# Substitutions in a minibinder against a Salmonella replication protein

The target is a replication protein from Salmonella, possibly a single domain of it.

Target sequence: ELSGREVRVLNAIIRLTYGWSKKSDRIANSLIADKTTLKVKHVSAAVLSLAYRNIIILRRIGQTRYIGINTNLDKWAYSKPHCS

Starting minibinder: MSKEEKRELKQELLDFIDELLDALEKLSEKNRRKMLKIIVRVIQMLDAMEEDKMSPEEMRKLHKKNKKEFKEILEDEQ

Structure prediction before any mutation:
């Protein structure tokens, strides 16, 4: 399930993309940290967690990272690994 | 849709997403999943608006439907 940090980072990404009429954009972790008032390391962890869950899409074009929201909810990973 | 009308509706949808995400932290697991579906639908509306694939009338009808579902989730959570 999504933590409070993950929710705040997700909201910032939504505003930084769709707030500027873009589906994805170059978004630095420091900009997200400014928008969320989180420390950069917590933003970095949240970004990686959201990407691992397929909630956001990270793409590299050359040396540049682009971030966008995955609009296919079926791909968002909510399941815990099963351990028996 | 005029440029100004599109901008105003976009802002309304973004403000709505803020509201949905704020509510998300208070919900049971079942209702959190329902809320996330609404959030994705609003994002899909933003996509459709930017591509001019949805009329203003369709946008406002769907926005009203999403607001109704949001209120129903909140009532169910009580």

Every structure and binding outcome here comes from computation rather than experiment.

## Round 1: E29K

With E29K, predicted binding is unchanged relative to the starting design, our first template. The binder's E29, on helix 2, sits near the like-charged E1 of the target. Lysine removes that repulsion and rests against E1, but the binder's R32 stops packing there, so the effects may cancel. The template stays.

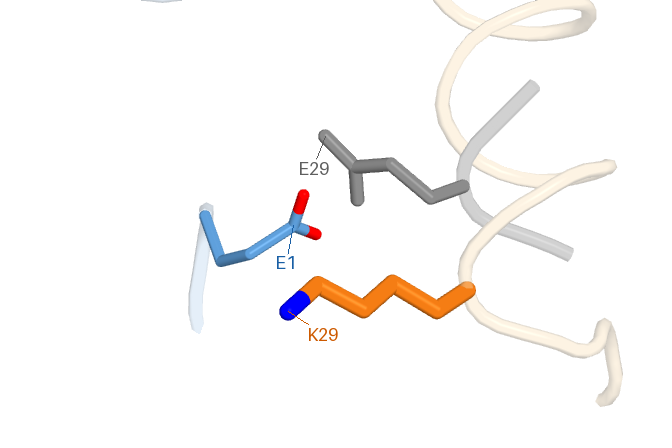
E29K beside target E1, with the old side chain gray, the new one orange and target residues blue. Throughout, dashed lines are the polar contacts of just the one model drawn; the discussion ignores those that don't recur across predictions.

## Round 2: L36P

L36P reduces predicted binding relative to the template. The binder's L36 lies against target Y78, whereas the proline variant cannot be placed on the target with confidence. Proline lacks the backbone NH that a helix needs for hydrogen bonding, so it probably disturbs helix 2 as well as removing a hydrophobic contact. Leucine stays.

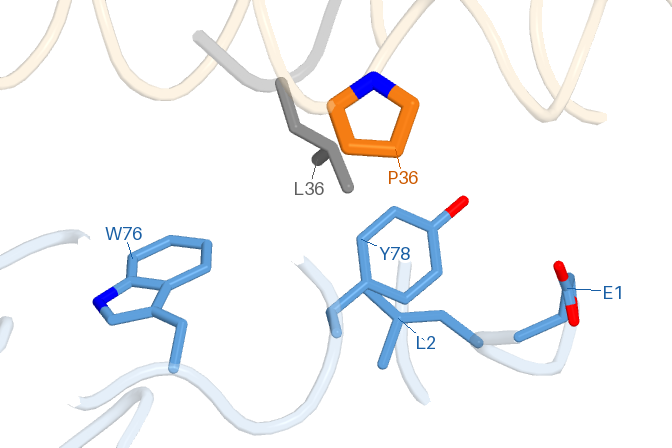
L36P with target E1, L2, W76 and Y78.

## Round 3: D22E

The D22E variant is predicted to bind about as well as the template. Neither acid at this helix 1 position touches the target consistently. Elsewhere, the salt bridge from binder R32 to target E1 disappears at no evident cost. The substitution is dropped.

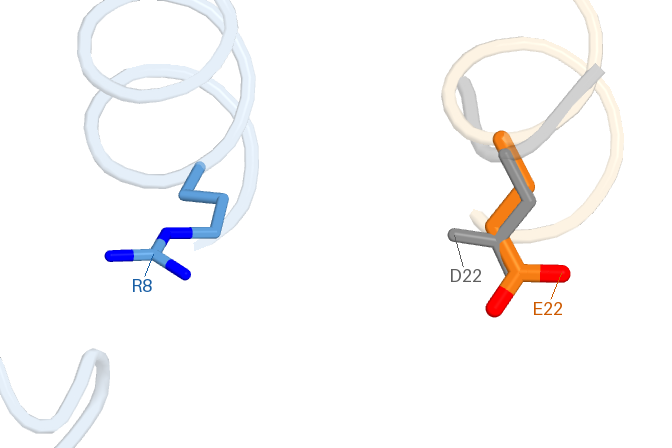
D22E with target R8.

## Round 4: K10T, L14T and L21F

With K10T, L14T and L21F, all on helix 1, modelled binding holds steady. Binder K10 had hydrogen-bonded to target S21, and binder L14 had contacted target R15 and Y18; the short threonines only graze the surface. Meanwhile, phenylalanine extends position 21's packing from target V7 and N11 to L10 and I14. The larger ring may offset the losses. The template is unchanged.

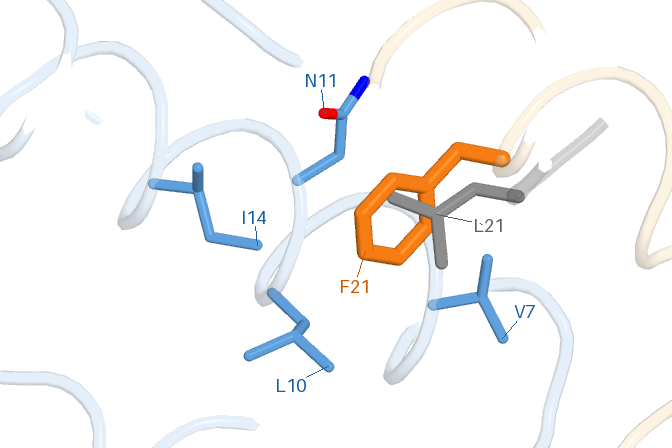
L21F with target V7, L10, N11 and I14.

## Round 5: K10E, L21T and L46M

Together, K10E, L21T and L46M do essentially nothing to predicted binding. Binder E10 only brushes target S21. Binder T21 gives up target V7 but keeps N11, adding a hydrogen bond involving the backbone. On helix 2, methionine lies against target Y18 as leucine did, preserving the nonpolar contact. Other helix 1 contacts come and go, and none of the substitutions is kept.

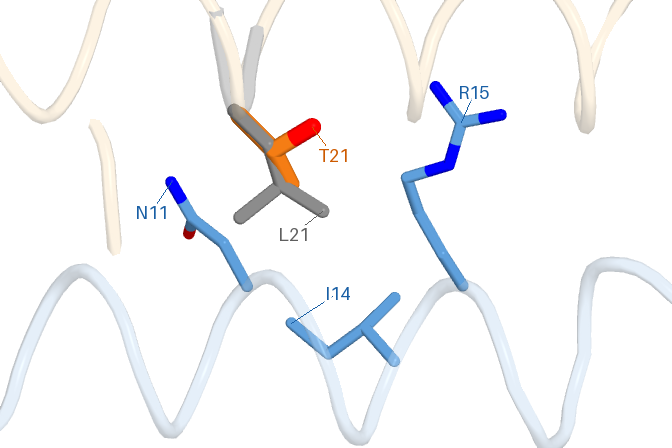
L21T with target N11, I14 and R15, the old binder overlaid on the new pose.

## Round 6: L21M

The L21M variant probably matches the template in computed affinity. Methionine keeps the contact with target N11 and trades V7 for L10. Taken with the phenylalanine and threonine variants, this suggests that binder position 21 tolerates varied uncharged side chains. Leucine remains.

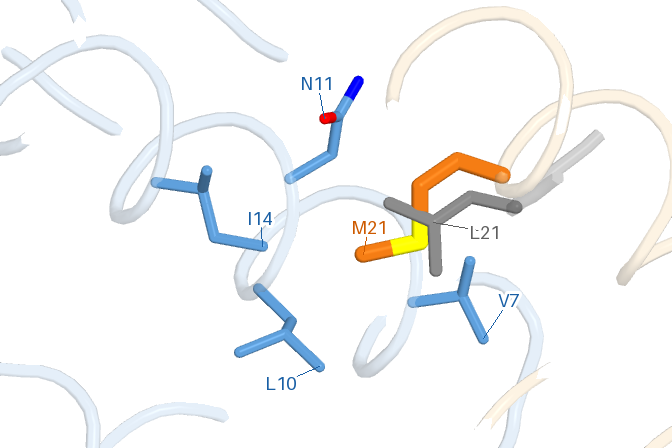
L21M with target V7, L10, N11 and I14.

## Round 7: L14E, D22E and E25W

With L14E, D22E and E25W, predicted binding stays level. Binder E14 still packs against target Y18 but loses leucine's backbone hydrogen bond with R15. Binder E22 now forms a salt bridge with target R15 while binder D15 loses its own, seemingly one acid replacing another. Binder E25 had skimmed target G4, V7 and R8, and the bulky tryptophan finds no lasting partner. The template stands.

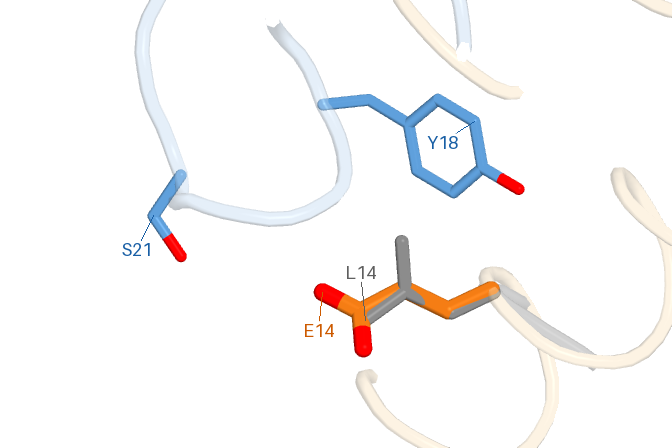
L14E with target Y18 and S21, the old binder overlaid on the new pose.

## Round 8: E29R

E29R has essentially no effect on modelled binding. Arginine turns the repulsion with target E1 into a salt bridge, which looks attractive on paper. Yet neither lysine nor arginine helps here, perhaps because a charge pair at the target's chain end is mobile and exposed to water. The binder keeps E29.

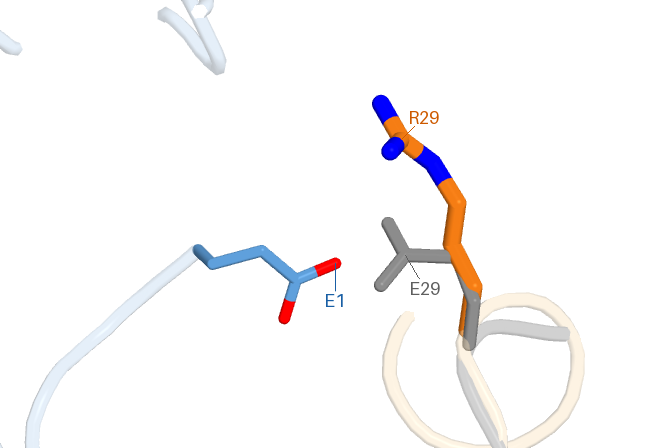
E29R with target E1.

## Round 9: K37W, Q44L and E50L

The variant with K37W, Q44L and E50L is expected to bind about as well as the template. Along helix 2, position 37 moves from target L73 to K80. Position 44 trades a hydrogen bond to the backbone of target T71 for packing on T71 and L73. Position 50 keeps target S21 and adds Y18 and K22. However, binder L14 and I43 stop packing on target Y18, which may cancel any benefit. None is carried forward.

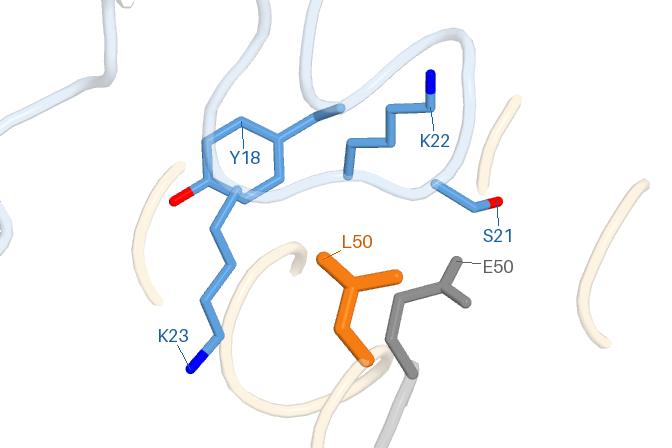
E50L with target Y18, S21, K22 and K23.

## Round 10: E25N

With E25N, predicted binding improves over the template. Where glutamate only skimmed the target, asparagine hydrogen-bonds to the backbone of target L2. Its short, neutral amide seems suited to that exposed loop backbone, making a bond that tryptophan did not. Binder L36 also gains target W76, although binder L14 leaves target Y18 and binder R32 loses its salt bridge. This variant becomes the template.

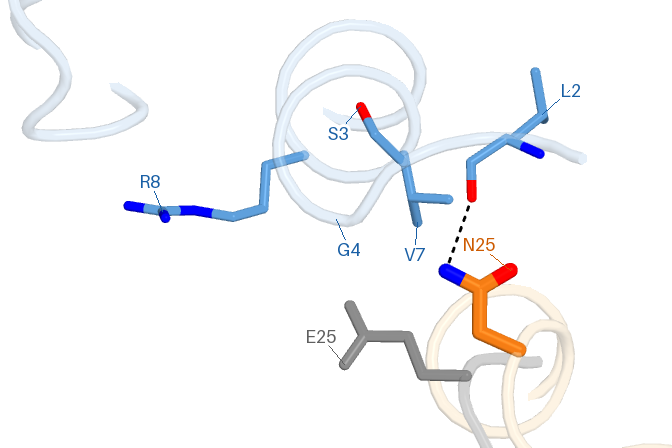
E25N with target L2, S3, G4, V7 and R8.

## Round 11: E50D

E50D raises predicted affinity relative to the new template. Glutamate simply rested against target S21; aspartate, one carbon shorter, also hydrogen-bonds to it. Since leucine's extra packing came with no overall gain, a well-placed polar group may matter more here than bulk. Binder K10 gains a hydrogen bond to the backbone of target Y18, while binder Q44 and D47 lose theirs to target T71 and Y18, respectively. E50D joins the template.

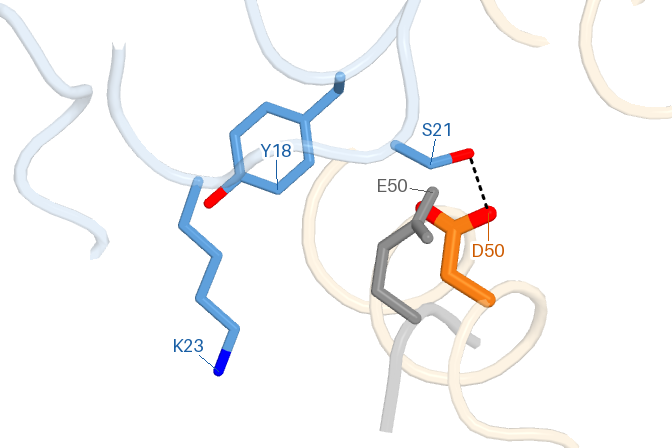
E50D with target Y18, S21 and K23.

## Round 12: Q11E, D47E and K65A

The variant with Q11E, D47E and K65A is predicted to bind more strongly than the template. Binder Q11 hardly reached target R15, whereas glutamate forms a salt bridge with it. At position 47, the longer acid keeps packing on target Y18 and K23 but exchanges a salt bridge with K23 for a hydrogen bond to Y18. Position 65, on helix 3, has no consistent target contact before or after. Either acid could explain the gain, and all three substitutions enter the template.

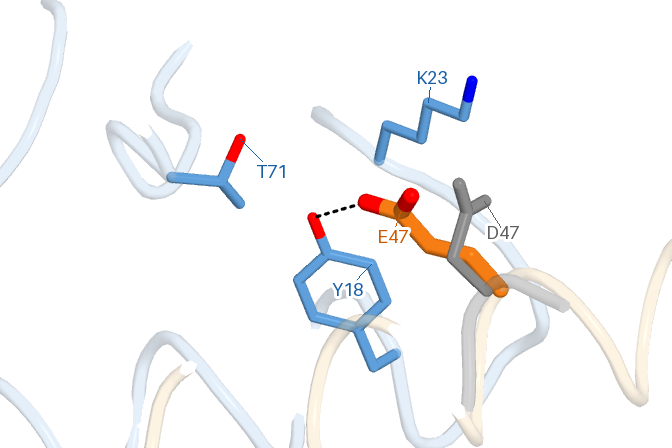
D47E with target Y18, K23 and T71.

## Round 13: I43L

With I43L, modelled binding deteriorates. Both isomers pack against target Y18 from helix 2, so the difference appears in other residues. Binder E47 loses its hydrogen bond and packing with Y18, though it gains a salt bridge to target K23, and binder K10 loses its bond to the Y18 backbone. Leucine's different branching may unsettle the fit around this tyrosine. Isoleucine stays.

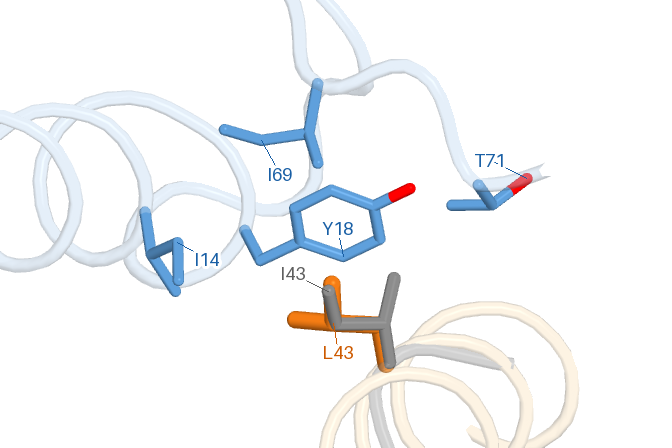
I43L with target I14, Y18, I69 and T71.

## Round 14: K10S, N25I and E47I

Together, K10S, N25I and E47I reduce predicted binding sharply. Binder K10 had hydrogen-bonded to target Y18 and S21, and binder N25 to target L2 and Y78; neither replacement holds any steady contact. Binder I47 packs on target Y18 and T71, but its side chain cannot make glutamate's hydrogen bond. The binder shifts position, plausibly because polar anchors vanish at both ends of the interface, though no single substitution can be blamed. The template is retained.

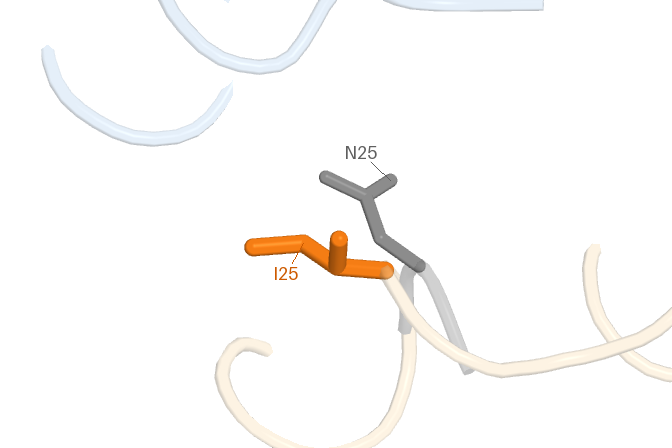
N25I, with the old binder overlaid on the new pose and no target residue near enough to draw.

## Round 15: K10R, Q44K and I73V

The variant with K10R, Q44K and I73V is probably a stronger binder than the template in the models. Binder R10 preserves lysine's contacts with target G19 and S21 but loses the bond to the Y18 backbone. Binder Q44 had lost its hold on the target, and the long lysine now lies against T71. Position 73, on helix 3, makes no steady contact either way. Binder L21, V40 and I43 regain packing on target V7, W76 and I14, respectively, so a snugger overall fit may be responsible. All three substitutions enter the template.

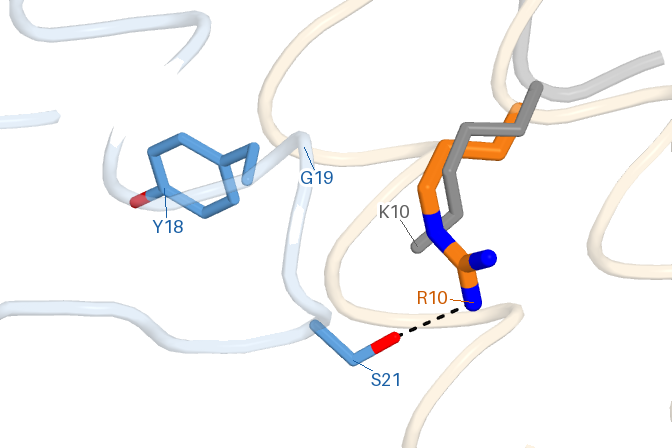
K10R with target Y18, G19 and S21.

## Round 16: L46K

With L46K, predicted binding falls steeply. Binder L46 packed against target Y18, while lysine hydrogen-bonds to S21 instead. The binder is displaced: its R10 loses target G19 and S21, and its E11 loses the salt bridge to target R15. Methionine was tolerated in round 5, which suggests that this position needs a nonpolar side chain against the tyrosine ring. Leucine is kept.

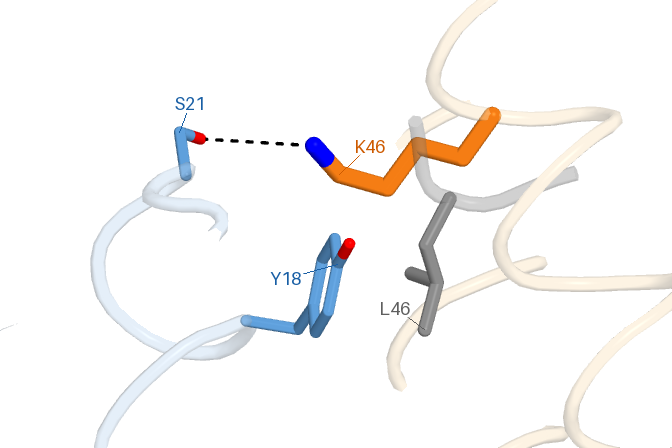
L46K with target Y18 and S21.

## Round 17: V40S, K44T and E47D

Together, V40S, K44T and E47D greatly reduce predicted binding. Binder V40 nestled against target T71, L73 and W76, whereas the small, polar serine only grazes L73. Binder T44 loses target T71, and binder D47 scarcely reaches target Y18 and K23. Aspartate made good contacts there in earlier templates, so the likely problem is the combined retreat of helix 2's side chains. The template stays.

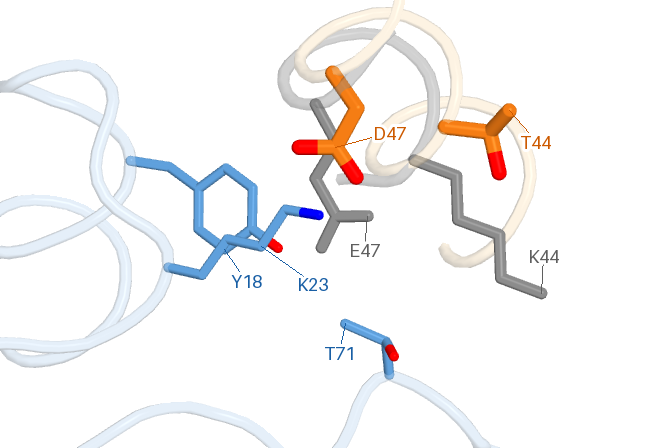
E47D and K44T with target Y18, K23 and T71.

## The final design

The best design overall is the round 15 template, which carries K10R, Q11E, E25N, Q44K, D47E, E50D, K65A and I73V. It is predicted to bind far better than the starting design, with a confidently modelled interface.

Final sequence: MSKEEKRELREELLDFIDELLDALNKLSEKNRRKMLKIIVRVIKMLEAMDEDKMSPEEMRKLHKANKKEFKEVLEDEQ

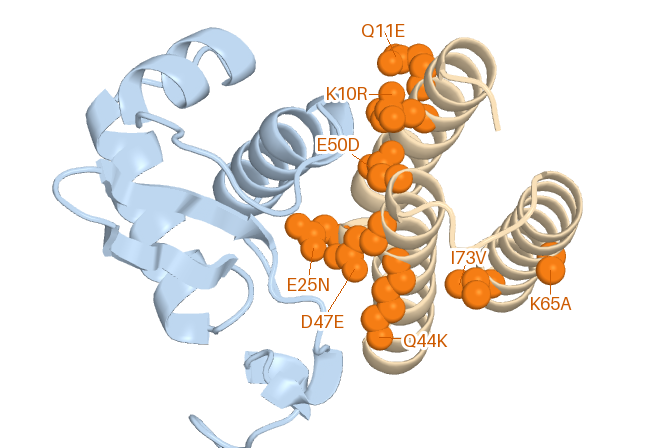
The final complex, with the target pale blue, the binder pale orange and side chains that differ from the start as orange spheres.

## What this target wants

The predictions favor a nonpolar core on the binder's helix 2. L36 and V40 cover the target patch formed by L73, W76 and their neighbors, while I43 and L46 pack against target Y18. Position 43 prefers isoleucine to leucine, and position 46 appears to accept leucine or methionine. On helix 1, I17 and the more tolerant L21 extend the packing to target I14 and V7.

Around this core, the models favor polar groups of the right length. The clearest cases, each tested alone, are binder N25 against the backbone of target L2 and binder D50 against target S21. With less certainty about individual contributions, they also favor binder E47 beside target Y18, acids at 11, 15 and 18 facing target R15, and long basic side chains at 10 and 44 reaching target S21 and T71.

The predictions argue against proline at binder position 36, lysine at 46, removing the hydrogen bonds at 10, 25 and 47 together, and shortening 40, 44 and 47 together. Lengthening the acid at 22 or reversing the charge at 29 brings no predicted gain.